The binder covers a largely helical surface, edged by loops, on a phage protein from Acetobacteraceae. It is a 68-residue minibinder that lays its first and third helices against this surface.

Target: MSNIPDSITLDDGRKLTLRELDPGDQLDLIEAAGSAMNSEAAGAWMGYAQMIASVTAIDDVPEQMPITKEEIKKLARKLGNAGVLAVQRTLYPEKQKEPGVADGSLSEEAATAKN

Starting binder: SSLSPAFMRRVFMYFNYFAQGKLSREDVEELERELEEEEPENEEEKEYLRYMKKFAKEMKKELEKQEQ

Co-folded model of the target and the binder:
Amino acid sequence: MSNIPDSITLDDGRKLTLRELDPGDQLDLIEAAGSAMNSEAAGAWMGYAQMIASVTAIDDVPEQMPITKEEIKKLARKLGNAGVLAVQRTLYPEKQKEPGVADGSLSEEAATAKN
Amino acid sequence: SSLSPAFMRRVFMYFNYFAQGKLSREDVEELERELEEEEPENEEEKEYLRYMKKFAKEMKKELEKQEQ
Repeated sequence: MSNIPDSITLDDGRKLTLRELDPGDQLDLIEAAGSAMNSEAAGAWMGYAQMIASVTAIDDVPEQMPITKEEIKKLARKLGNAGVLAVQRTLYPEKQKEPGVADGSLSEEAATAKN
Repeated sequence: SSLSPAFMRRVFMYFNYFAQGKLSREDVEELERELEEEEPENEEEKEYLRYMKKFAKEMKKELEKQEQ
């Protein structure tokens, strides 16, 4: 896989600074999940948490590595849907066509919500 | 050598696709092969791979159930 860019600029003008996570960072995210790691949702949560934790700054204002579930959620809310989607597109660009992830009428999204 | 950041991102890409219902059993088998090829250099990498292999196995079992 190719390297990720040091930063991305969102359509709303915000700049997100990104970083690569090392194995220790990944283990911190696993610990942040706590009891969720014993559920079928563990993998999905980890994929989400990695996207959030990859952001080190918003408009050059530093964000600390989130190491608790509350911190991950707080940063996710700060990024908003637009921020999370932009990071997702950056981290997972190959062979995927995700033109409208927030398409509210898609039954596919309603089905994944029961995960 | 050590686990590259690109490799770790690819692993979580598989998990993200699984959550979206876009991952096939063949995809998971490829992930398993990639995980077995990695040689950890320290305890953190070893533990990380242990978790990733466990998650891949669980995803594969779930996908096999869906094919029945």

Every structure and binding verdict here is computed, and none is measured. Each variant is compared with the template, the best design so far. Replacements are always in the binder, and the residues they contact are the target's.

## Variant 1

Q: Is the F15H, Y17N, Y48D variant predicted to bind more tightly than the template?

A: No, less tightly, and without a reliable pose. In the template's first helix, Phe15 rests on Gly43 and Tyr17 grazes Glu94 and Gln96; in its third, Tyr48 meets Gln26. Swapping three aromatics for smaller polar residues may sacrifice too much packing.

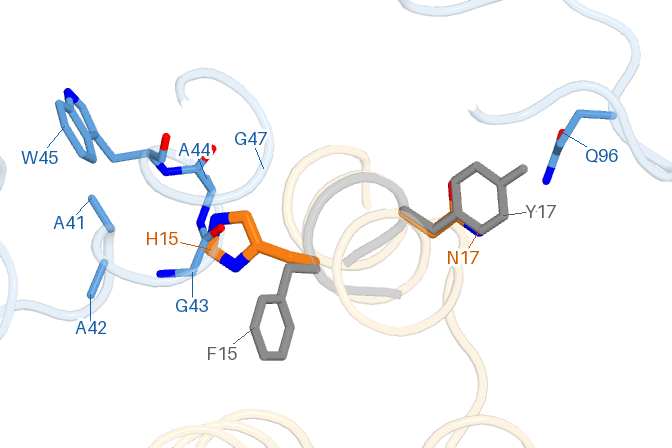
F15H and Y17N overlaid on the earlier pose near target Gly43 and Gln96, with old side chains gray, new ones orange and target residues blue. In every panel, a dashed line is a polar contact in that particular model; the text follows the consensus of the predictions, so the two can differ.

## Variant 2

Q: Are R9K, F15Y and Y17W expected to enhance binding?

A: No, they reduce predicted binding, leaving the pose uncertain. The template's Arg9 forms a salt bridge with Glu20, hydrogen-bonds to the Ser2 backbone and lies against Ile4 and Leu91. Lysine keeps the charge but offers fewer hydrogen bonds, though the aromatic replacements could also matter.

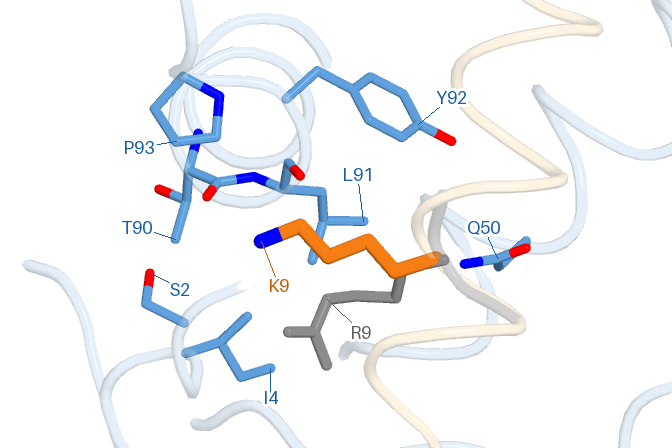
R9K overlaid on the earlier pose near target Ser2, Ile4 and Leu91.

## Variant 3

Q: Tighter or looser predicted binding after P5L, R9F and Y48F?

A: Looser, with no dependable pose. Binder Pro5 and Arg9 both contact Glu20, and neither hydrophobic replacement can pair with its charge. Position 48 also loses its hydroxyl, so the cause is unresolved.

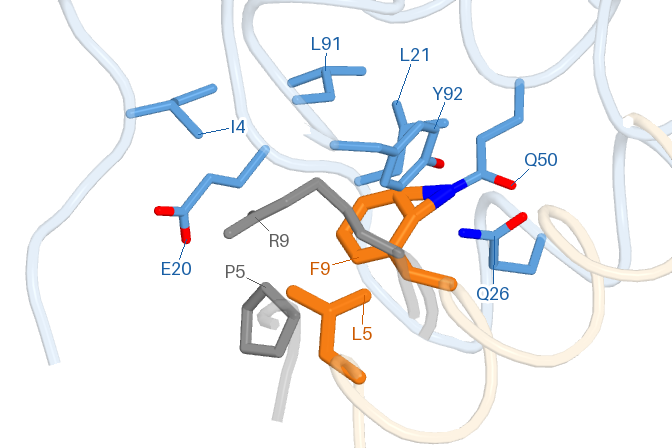
R9F and P5L near target Glu20 and Leu91.

## Variant 4

Q: Assume P5R, R9S and F55Y are introduced. Is binding predicted to drop?

A: Yes, and the pose becomes uncertain. Serine cannot replace the Arg9 salt bridge, and an arginine one turn earlier apparently fails to compensate. The third-helix ring against Met37 and Ala42 changes too.

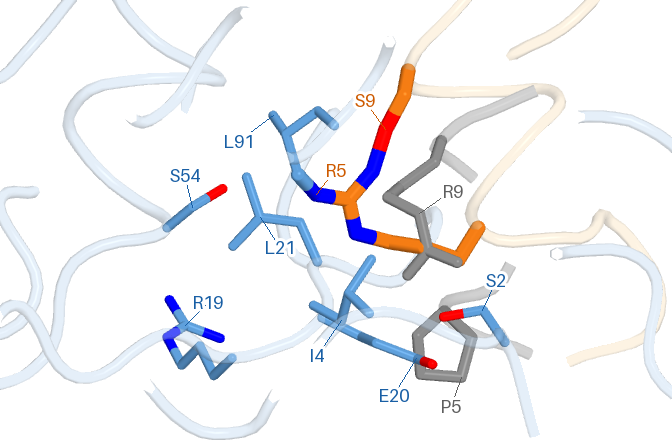
R9S and P5R near target Ser2 and Glu20.

## Variant 5

Q: Does the F15Y, Y17F, F55Y variant bind more tightly in the model?

A: No, about as tightly, in a shifted pose. Binder Tyr15 stays on Gly43, Phe17 reaches Pro99, and Tyr55 keeps Ala42 but leaves Met37. Contacts with target Met1 disappear. The added and removed hydroxyls seem tolerated together.

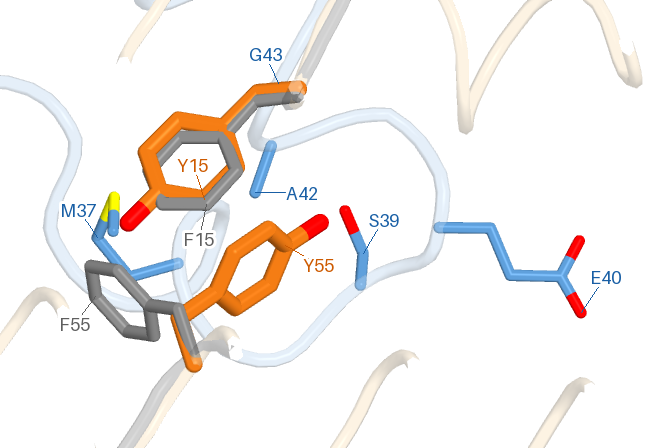
F55Y and F15Y near target Ala42 and Gly43, with the old binder overlaid on the new pose.

## Variant 6

Q: Should L3K, R9L and Y48F enhance computed binding?

A: No, they reduce it, and no trustworthy pose emerges. Binder Leu3, in a loop, has no lasting contact, while leucine at 9 cannot pair with Glu20. Four Arg9 replacements now accompany weaker predictions, though none is tested alone.

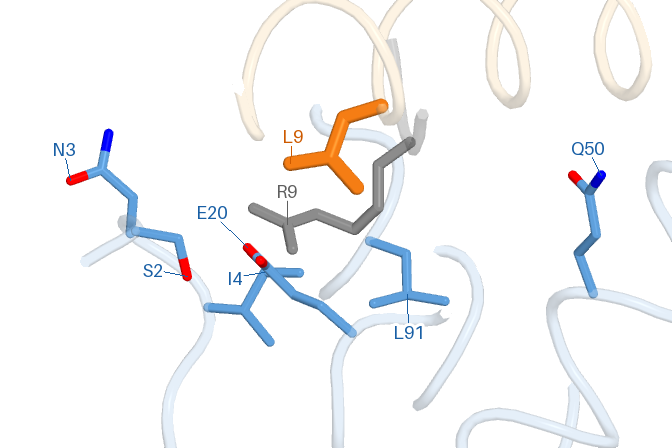
R9L near target Ile4, Glu20 and Leu91.

## Variant 7

Q: Tighter or looser in the model after M8L, K46E and Y51F?

A: Looser, with the pose unresolved. In the template, Met8 lies on Asp22 and Pro23, Tyr51 covers Leu27 and Ile30, and Lys46 has no steady partner. Branched leucine may fit less well than flexible methionine, but no single cause is isolated.

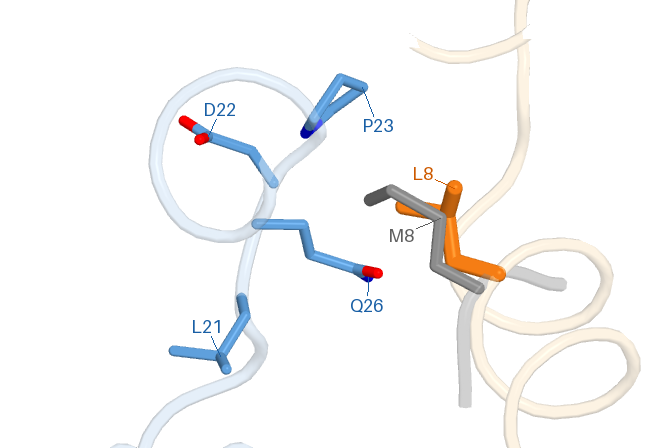
M8L near target Asp22 and Pro23.

## Variant 8

Q: Suppose E45L is introduced. Is binding predicted to fall?

A: Yes, and the pose is no longer reliable. The template's Glu45, in the third helix, rests against Pro23. Leucine ought to suit a proline ring, so this contact does not explain the loss.

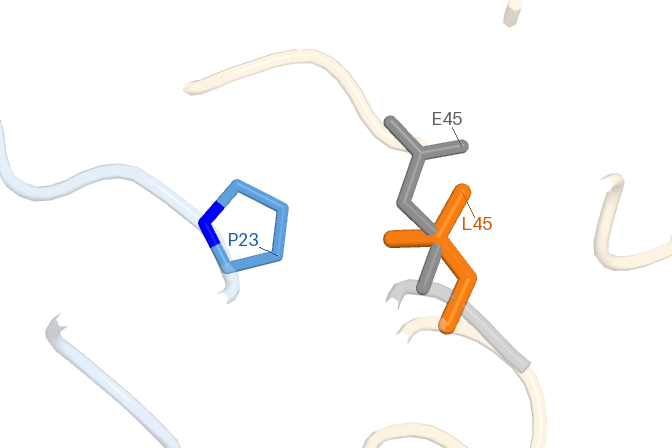
E45L beside target Pro23.

## Variant 9

Q: Is the F12G variant predicted to bind more tightly than the template?

A: Yes, far more tightly. Binder Phe12 presses on Gln26, Met46, Gly47 and Gln50, whereas glycine only brushes Gly47, Gln50 and Tyr92. Yet its neighbours gain: Met8 reaches Gln26, Phe15 reaches Met46, and Tyr17 hydrogen-bonds to the Pro93 backbone, although the Met1 contacts go. The ring probably props the first helix away from the target. This variant becomes the template.

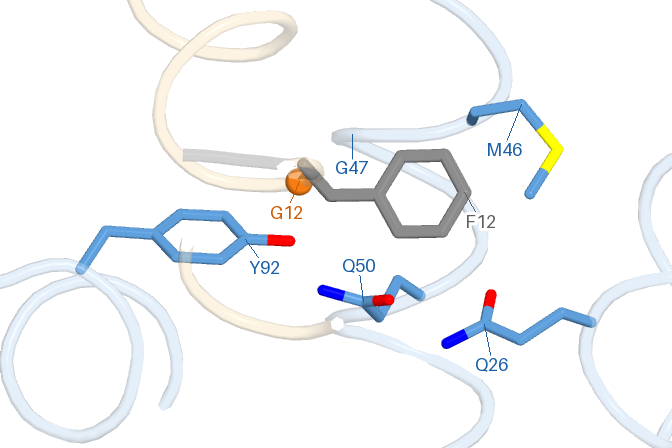
F12G facing target Gln26, Gly47 and Gln50.

## Variant 10

Q: Are M8Q, G12F and Y51E expected to enhance binding?

A: No, they greatly reduce predicted binding, leaving no convincing pose. The ring returns to position 12, while polar residues replace binder Met8 beside Pro23 and Tyr51 over Leu27 and Ile30. Crowding and lost hydrophobic packing could both contribute.

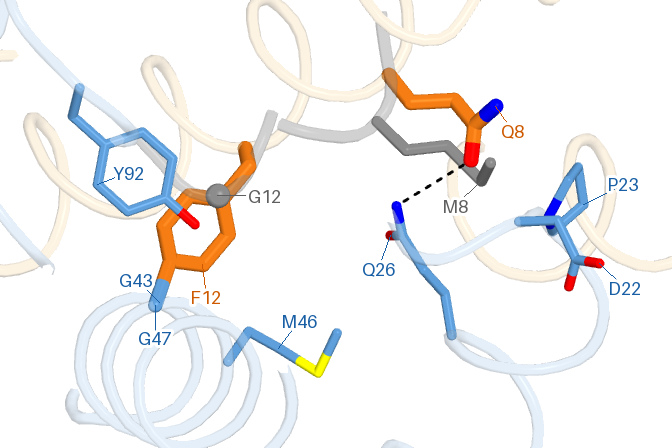
M8Q and G12F near target Pro23, Gln26 and Gly47.

## Variant 11

Q: Tighter or looser predicted binding after G12Y, D27L and M52V?

A: Much looser. Binder Tyr12 hydrogen-bonds to Gln26 and meets Met46 and Gln50, but Arg9 and Tyr17 lose their bonds to the target backbone, consistent with renewed crowding. The second helix's Asp27 salt bridge to Lys95 and Met52's contact with Ile30 also vanish, so the cost may be shared.

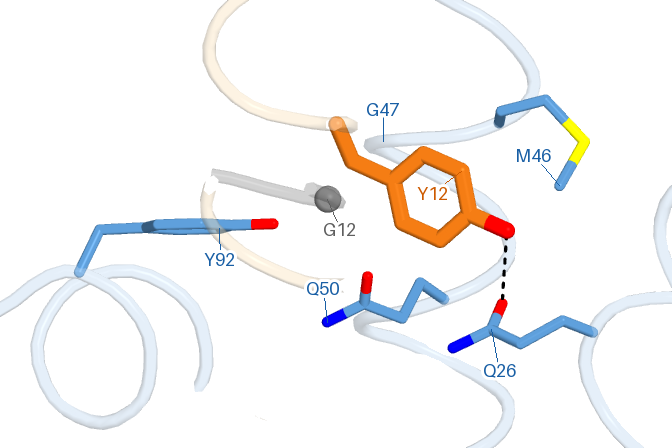
G12Y against target Gln26, Met46 and Gln50.

## Variant 12

Q: Assume P5K, S24Q and E45I are introduced. Is binding predicted to drop?

A: Yes, it is. Binder Lys5 adds Leu21 and Asp22 to proline's Glu20 contact, Ile45 stays on Pro23, and loop position 24 still has no steady partner. The contacts offer no clear explanation.

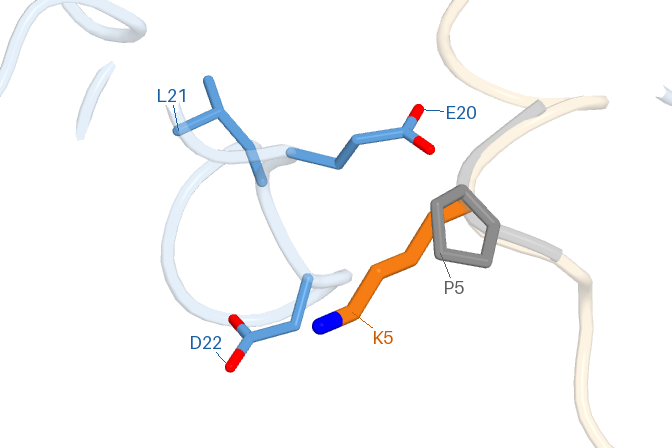
P5K beside target Glu20, Leu21 and Asp22.

## Variant 13

Q: Does the A19M, E45G, K54Y variant bind more tightly in the model?

A: No, about as tightly. Binder Met19 keeps Ala44 and reaches target Tyr48, but Gly45 nearly loses Pro23, Tyr54 trades a hydrogen bond to Asn38 for packing, and Met8 leaves Gln26. Gains and losses may cancel.

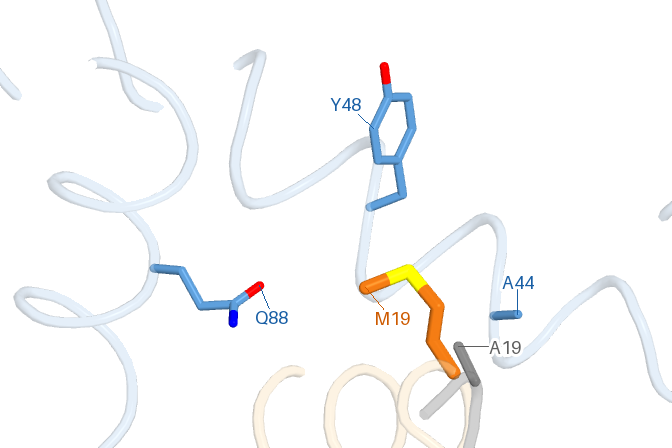
A19M near target Ala44 and Tyr48.

## Variant 14

Q: Should N16F, E44D and F55Y enhance computed binding?

A: Yes, they enhance it. Where binder Asn16 meets only Tyr92, phenylalanine also covers Gly47, Met51 and Gln88, a largely nonpolar patch suited to a ring. Asp44 keeps Leu27 and adds Pro23. Tyr55 trades Ile30 and Met46 for Gly43 and a hydrogen bond to the Met37 backbone. Binder Tyr17 gains a bond to the Tyr92 backbone, while the salt bridge to Lys95 goes. No replacement can be credited alone, and all three enter the template.

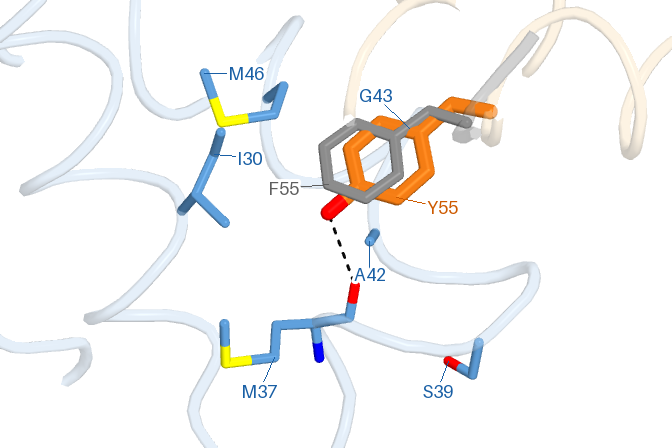
F55Y near target Met37, Ala42 and Gly43.

## Variant 15

Q: Tighter or looser in the model after E58Q?

A: Neither, really. Glutamate and glutamine at this third-helix position both skim Asn38, Ser39 and Glu40, probably too lightly for charge to matter.

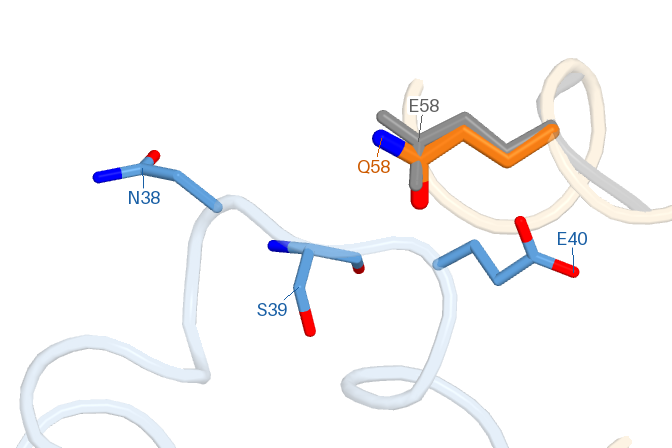
E58Q near target Asn38, Ser39 and Glu40, with the old binder overlaid on the new pose.

## Variant 16

Q: Suppose E62L is introduced. Is binding predicted to fall?

A: No, it is predicted to stay about level. Leucine rests against Glu40, removing the like-charge pairing made by binder Glu62. Water may already screen that repulsion.

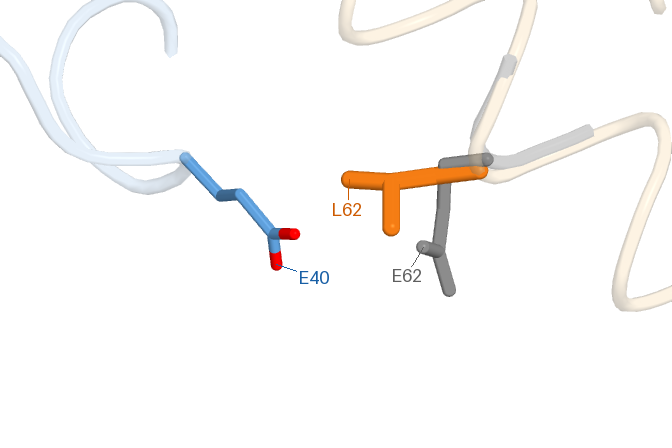
E62L beside target Glu40.

## Variant 17

Q: Is the P5G, F16L, Y51R variant predicted to bind more tightly than the template?

A: No, less tightly. Binder Gly5 scarcely reaches Glu20, and Leu16 loses Gln88. Arg51 keeps Ile30 and gains a salt bridge with Glu31, but abandons Leu27 and Met37. The new charge pair apparently cannot offset the combined packing losses.

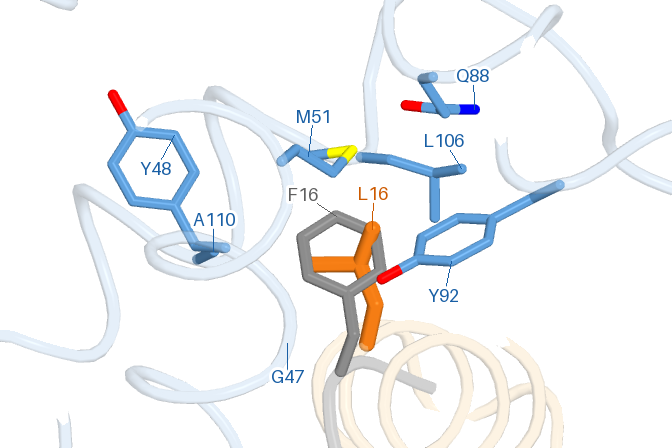
F16L near target Met51, Gln88 and Tyr92.

## Variant 18

Q: Is M52K expected to enhance binding?

A: No, it reduces predicted binding. Binder Met52 sits against Ile30, whereas lysine only grazes Met46. Although binder Phe16 gains target Tyr48, a charge seems poorly suited to this hydrophobic spot.

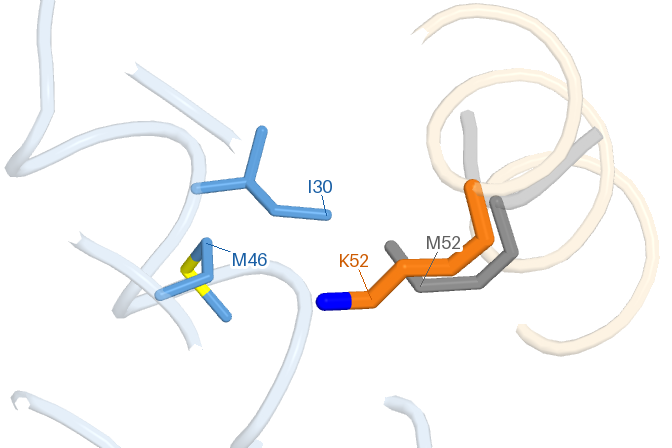
M52K near target Ile30 and Met46.

## What the predictions favor

The best design is variant 14, carrying F12G, N16F, E44D and F55Y, with far stronger predicted binding than the start.

Final binder: SSLSPAFMRRVGMYFFYFAQGKLSREDVEELERELEEEEPENEDEKEYLRYMKKYAKEMKKELEKQEQ

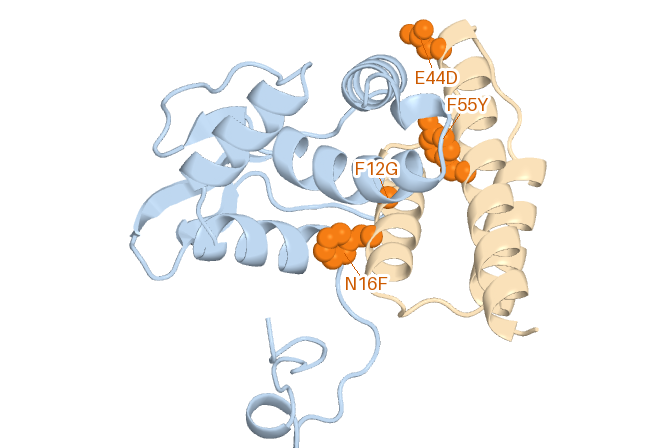
The final complex, with the target pale blue, the binder pale orange and changed side chains as orange spheres.

The predictions most clearly favor glycine at binder position 12, apparently letting Met8 and Phe15 settle against target Gln26 and Met46. They also favor hydrophobic methionine at 52, against target Ile30.

Evidence from combined replacements supports arginine at 9 for target Glu20, phenylalanine at 16 for Met51 and Tyr92, tyrosine at 51 over Leu27 and Ile30, and an aromatic at 55 beside Met37 and Ala42.

Avoid rings at 12 and charges at 51 or 52, and be wary of leucine or isoleucine at 45. Removing the negative charge at 58 or 62 brings no clear predicted gain.